The binder covers a largely hydrophobic surface on Clostridium methenyltetrahydrofolate cyclohydrolase, formed by helices and neighboring loops and edged with lysines.

Target sequence: MLSDKSINSFLENIASKPLTPAAGSIAALSAASAAALTEMAANLTLKKPKYQDISDKMKEIAEECSSYREIFLNDIDNDTKAFKKVIDSYLMKADTEIEKEIKQEELQKNFKTAIEIPLSMANNIVELINIIRFVDKHGCETSASDVKQAYILAESAVRSSIFLIKSNLVFVHDQDFQTNISKKIDELEAELEM

The starting design, an 86-residue minibinder: MEEFNTEEEEELLEEVDWTPEAREEAEELTERMNKKGVRLKEVDKFEYEGKPVAVLSFENEEGDDDEDILFYAVFVVEDDEEEEEQ

Computed backbone of the complex, before any changes:
């Protein structure tokens, strides 16, 4: 699995392979990195007596960030698996009219999954951004710079996810799905402007 | 009213050897994208898991193009046959 590789090996795969893994896996790594930096900031704040009054909240935040870090690590692999299924659908044998119909149904199903995975990740990142904002305001000074970097990484991961969703959406025939996803994209963009 | 594929797009499609079914599918996709203002910009041939595939790259050219988003479609194509050496 990509998430089990060394950083060097993961990046070599990105750089050398023509279709996958690609930008979606990098966005997931960025989200996981943002969670890790925020987790570190919460843990550092917990160690300082000056912040004892918010220690219960910072413990909760550290646990939430740990959970998001694991979710986003899994998203590295889920993105690659989803894209591979789209490619495999294109490669299905379709000599008969029935086989052609099955292939198109599979393509449509797998394109929708390839959109829903980064959409779910982006929604999780928006929740993490709210946590990052709280830690930016209330966390210790030792980690202040790391928390600002976490925000930059998280925002970039949402924007990258939106780009990926838009790139796949054009291939989906289902107009109700397109309308629904476009509305959710608008909601994500609005959350970033806050 | 609706536009057919541009001459430029037709030339791009000629860069690989299509099966008849894949060619029809690629042309239909390109026409559907044209109706949305999305243009075929490049056709590349790669090997994916031992199969020759064509990758069609599309670009949104509407407006002032802060929405230049690349889209990809993948199709199985024929190998360029080489003479068998005996």

The binder's first strand lies against target P18, L19, I87 and L91, its second helix covers target V170, F171 and H173, and its third strand runs from target S167 to Y90 and L91. All structures and binding outcomes here are computed predictions, not measurements. Each variant edits the incumbent, the best binder so far.

## Variant 1

Does Y48F/F71S make this a weaker binder? No, it is predicted to be stronger and becomes the incumbent. Binder S71 gives up an aromatic ring but still touches target F171 and adds a hydrogen bond to the target S167 backbone. Binder F48 keeps target L19 and I87 while trading L91 for T20. The hydrogen bond may explain the gain, though neither edit is isolated.

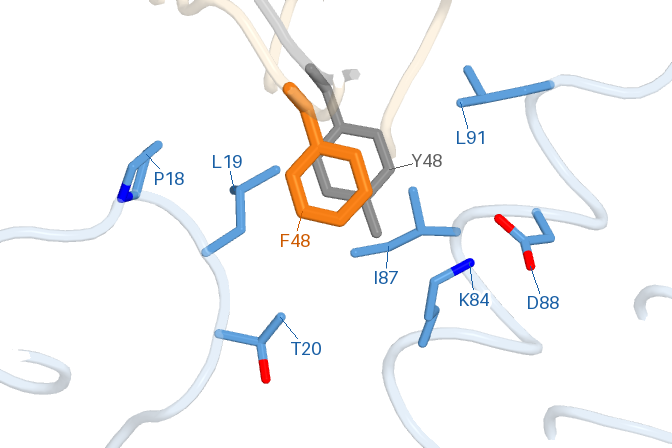
Y48F near target L19, T20, I87 and L91, with the old side chain gray, the new one orange and target residues blue. Throughout, dashed lines are the polar contacts of just the one model drawn; the text goes by what most predictions agree on, which may be fewer bonds.

## Variant 2

Is it true that L29E leaves binding unaffected? Yes, predicted binding is essentially unaffected, and the incumbent stays. Both residues at this helix position rest against target F171, so glutamate's methylene groups may stand in for leucine.

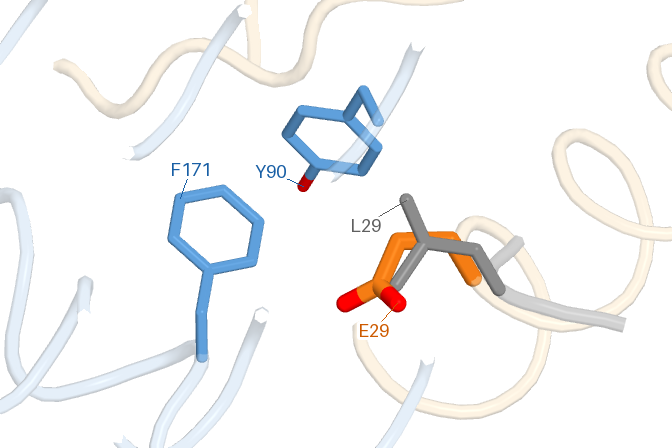
L29E beside target Y90 and F171.

## Variant 3

What effect does R32F/V76P have on affinity? The model shows no discernible effect, so neither edit is kept. Binder R32 only grazes target H173, whereas F32 lies against both F171 and H173. Binder P76 retains valine's contact with target L91, which binder V53 also reaches. The extra packing brings no evident benefit.

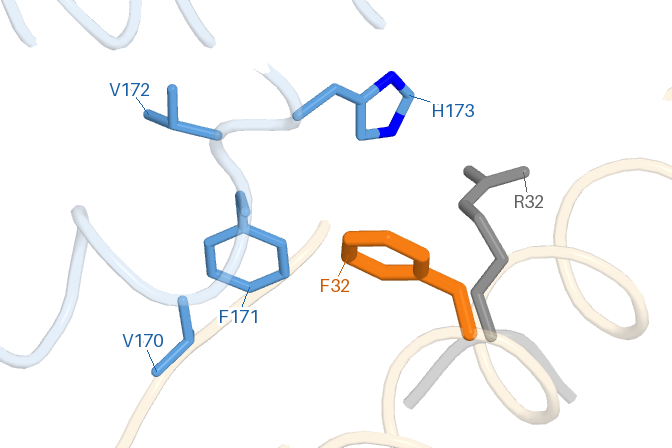
R32F beside target F171 and H173.

## Variant 4

Does L29I/E49N/L70F/V74L hurt binding? Yes, it hurts predicted binding and is dropped. Binder N49 loses the loop's salt bridge to target K84, a possible cost despite removing a like charge near target D88. Binder L74 trades target I87 for L19, binder F70 adds target F163, and binder I29 stays on target F171. No single edit can be blamed.

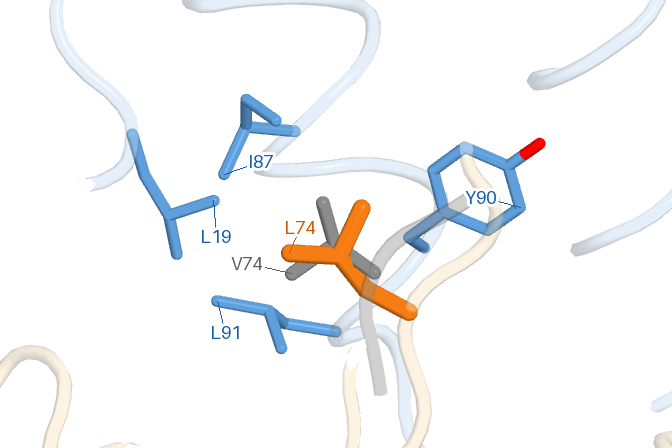
V74L among target L19, I87, Y90 and L91.

## Variant 5

Is binding enhanced by E21Y/D68M/Y72L/A73V? No, modeled binding is diminished, and the incumbent stays. Packing grows for binder Y21 (target A94, K100 and K103), M68 (target F163 and K166) and L72 (target Y90 and F171). Binder V73, however, shifts from target Y90 to I87. Its branched side chain may fit poorly, but the contacts do not settle the cause.

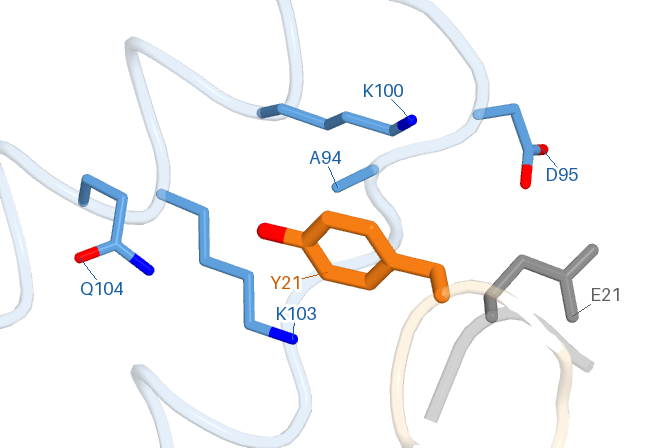
E21Y near target A94, D95, K100 and K103.

## Variant 6

Does R32Q/K36M/D68Q/S71T weaken the binder? Yes, it is predicted to be weaker and is discarded. Binder M36 cannot donate lysine's hydrogen bond to the target V170 backbone, a plausible cause. Binder T71 preserves the bond to target S167, binder Q32 loses a faint contact with target H173, and position 68 still only brushes target F163.

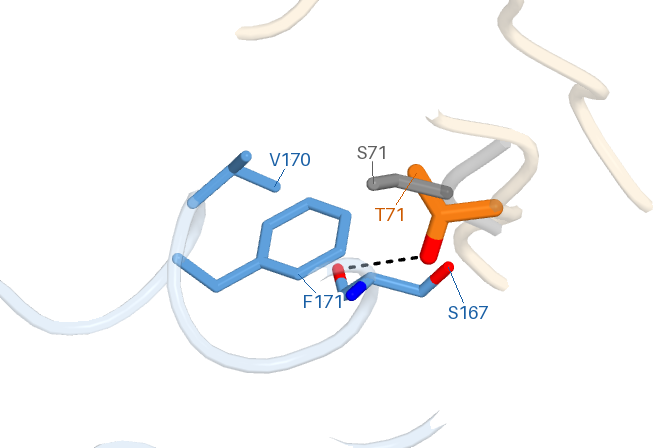
S71T beside target S167, V170 and F171.

## Variant 7

Would I69L leave binding unaffected? Yes, computed binding is about the same, and the edit is not kept. Leucine in this binder loop retains target K166 and adds F163, suggesting that either aliphatic shape serves.

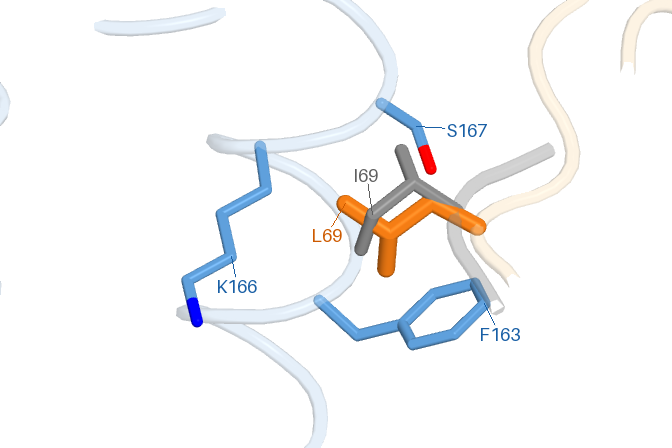
I69L beside target F163, K166 and S167.

## Variant 8

How does V38E/D68F/I69E/L70Q affect affinity? Predicted affinity decreases, so the incumbent stands. Binder E69 gains a salt bridge to target K166, but binder Q70 loses the backbone hydrogen bond to target S167, perhaps because the strand shifts. Binder positions 38 and 68 remain marginal to the interface.

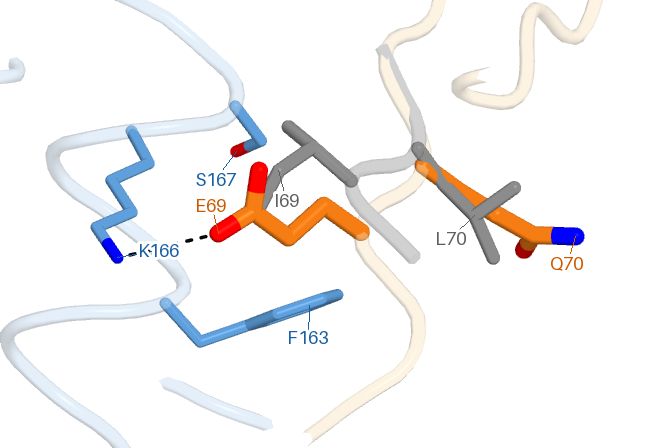
I69E/L70Q beside target F163, K166 and S167.

## Variant 9

Does E28A/L29E/F48Y/D64S hurt binding? No, it helps in the model and becomes the incumbent. The restored binder Y48 regains target L91 in place of T20, and unedited binder D66 forms a salt bridge with target K166. Either could contribute. Binder E29 stays on target F171, while positions 28 and 64 make no lasting contact before or after.

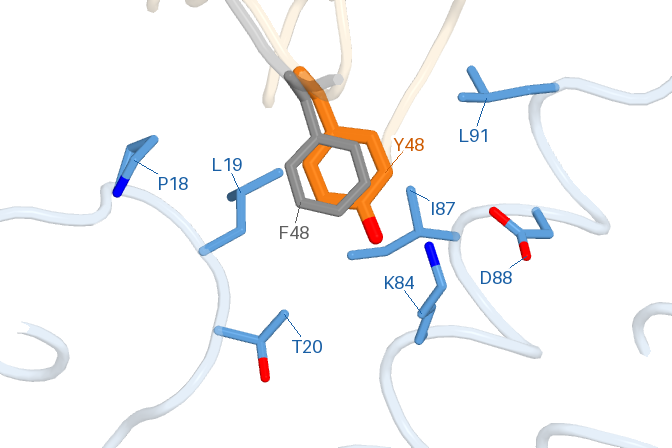
F48Y near target L19, T20, I87 and L91.

## Variant 10

Is binding enhanced by E29F/K36I/Y72N/F75W? No, predicted binding is greatly diminished, and the edits are dropped. Binder I36 forfeits the hydrogen bond to target V170, and binder M33 loses its packing there, suggesting a loosened helix contact. Binder F29 keeps target F171, while positions 72 and 75 still only skim the surface.

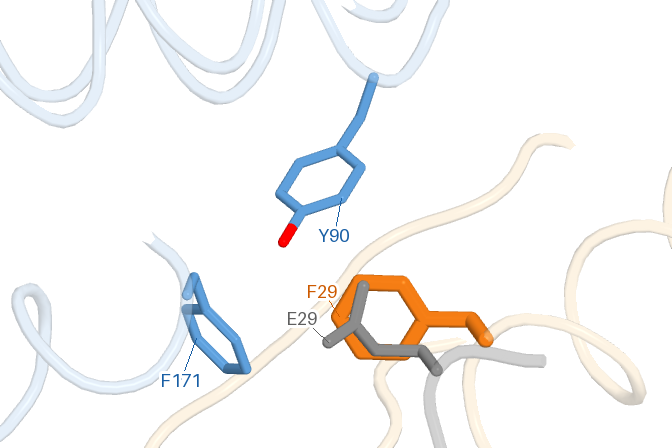
E29F beside target Y90 and F171.

## Variant 11

Does E29Q/V55L/A73P/F75W make a weaker binder? Yes, a far weaker one by prediction, so the incumbent stays. Packing fades for binder Q29 (target F171), L55 (target L19) and P73 (target Y90 and F171), although W75 settles against target Y90. Binder Y48 also loses target L91, and binder D66 its salt bridge. Proline, lacking a backbone NH, may distort the middle of the strand.

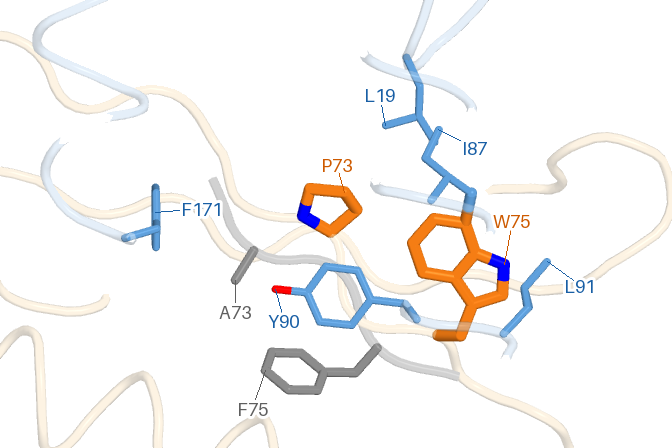
A73P/F75W near target Y90, L91 and F171.

## Variant 12

Is it true that R32H/S71A/Y72L/A73V leaves binding unaffected? No, binding is expected to drop sharply, and the variant is rejected. Binder A71 lacks the hydroxyl that bonds to target S167, a likely cost. Binder H32 retreats from target H173, binder F58 loses target F171, and binder D66 loses target K166. Binder L72 remains peripheral, while V73 keeps target Y90 and F171.

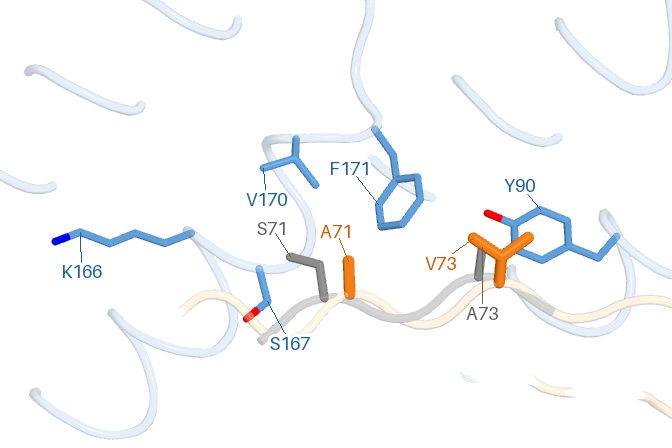
S71A/A73V near target Y90, S167 and F171.

## Variant 13

What does F46W/Y48T/D68L/I69E do to affinity? Computed affinity decreases greatly, and the incumbent remains. Binder T48 keeps target L91 but loses L19 and I87, probably because it lacks a ring's reach. Binder E69 holds target K166 but loses F163 and S167. Binder W46 adds target L19, and L68 remains marginal.

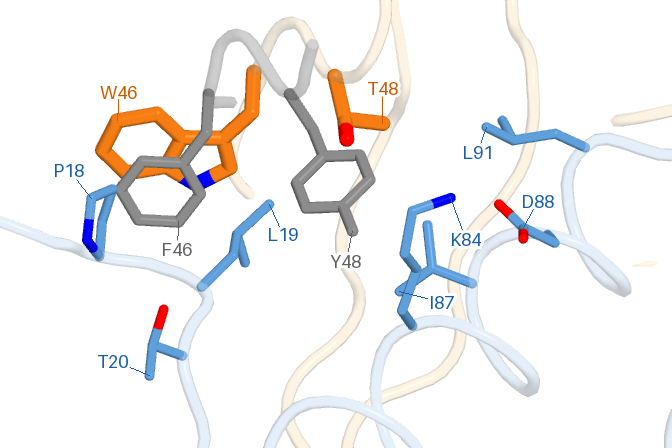
Y48T/F46W near target P18, L19, I87 and L91.

## Variant 14

Does V76P hurt binding? No, it helps predicted binding and is carried forward. Both residues touch target L91, so contacts do not explain the gain. Proline may steady this end of the strand, but any such benefit seems to depend on context, since pairing it with R32F on an earlier incumbent changes little.

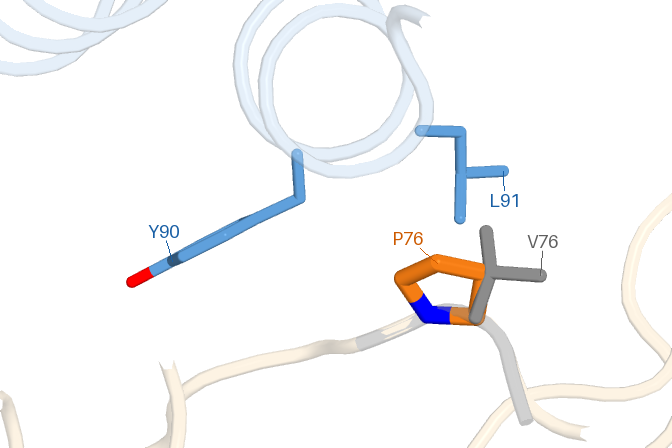
V76P beside target Y90 and L91.

## Variant 15

Is binding enhanced by R32F/M33L/F46E/A73S? Yes, it is enhanced in the model, giving a new incumbent. Binder F32 turns a glancing contact into packing with target F171 and H173. Binder L33 and S73 keep their predecessors' partners, while E46 moves from target P18 to L19. Binder E24 gains a salt bridge to target K100, and E29 a hydrogen bond to target Y90. The helix may be better seated, though no edit earns sole credit.

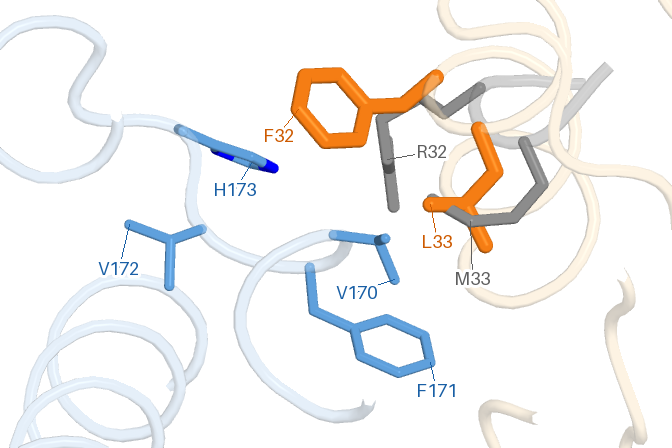
R32F/M33L beside target V170, F171 and H173.

## Variant 16

Does S64P/D66G/Y72P/E85D weaken the binder? Yes, it is predicted to be far weaker and is discarded. Binder G66 loses the salt bridge to target K166. Binder P72 loses a faint contact with target F171 and may distort the strand, as backbone bonding to target S167 moves from binder L70 to S71. Positions 64 and 85 stay out of contact.

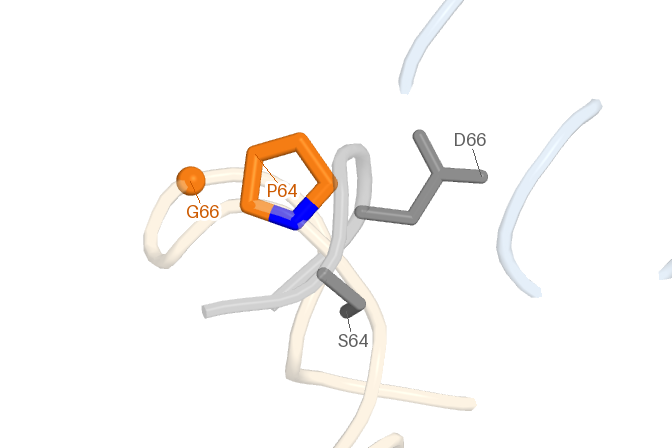
D66G/S64P, with the old binder laid onto the new pose and no target residue close enough to draw.

## What this target wants

The best design is variant 15, predicted to bind far better than the start through E28A/L29E/R32F/M33L/F46E/D64S/F71S/A73S/V76P.

Final sequence: MEEFNTEEEEELLEEVDWTPEAREEAEAETEFLNKKGVRLKEVDKEEYEGKPVAVLSFENEEGSDDEDILSYSVFPVEDDEEEEEQ

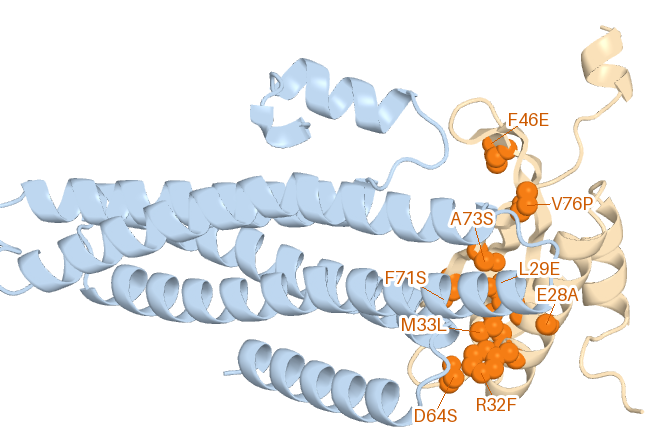
The final complex, with the target pale blue, the binder pale orange and side chains that differ from the start as orange spheres.

The predictions favor covering two hydrophobic patches. An aromatic ring at binder position 48, tyrosine in the best design, spans target L19, I87 and L91, supported by binder V53, V55, V74 and P76. Binder F32, L33 and F58 surround target F171, alongside leucine or glutamate at 29. Small residues suit the third strand: serine at 71, and alanine or serine at 73.

They also favor polar anchors: binder K36 to the target V170 backbone, binder S71 and the L70 backbone to target S167, and acidic binder residues 24, 25, 49 and 66 to the surrounding lysines. Binder position 69 does best with an aliphatic side chain.

Predicted losses accompany removing those anchors, shrinking 48, replacing D68 or Y72, or placing glutamate at 69 or valine or proline at 73. These warnings come from combined edits, so each remains an inference.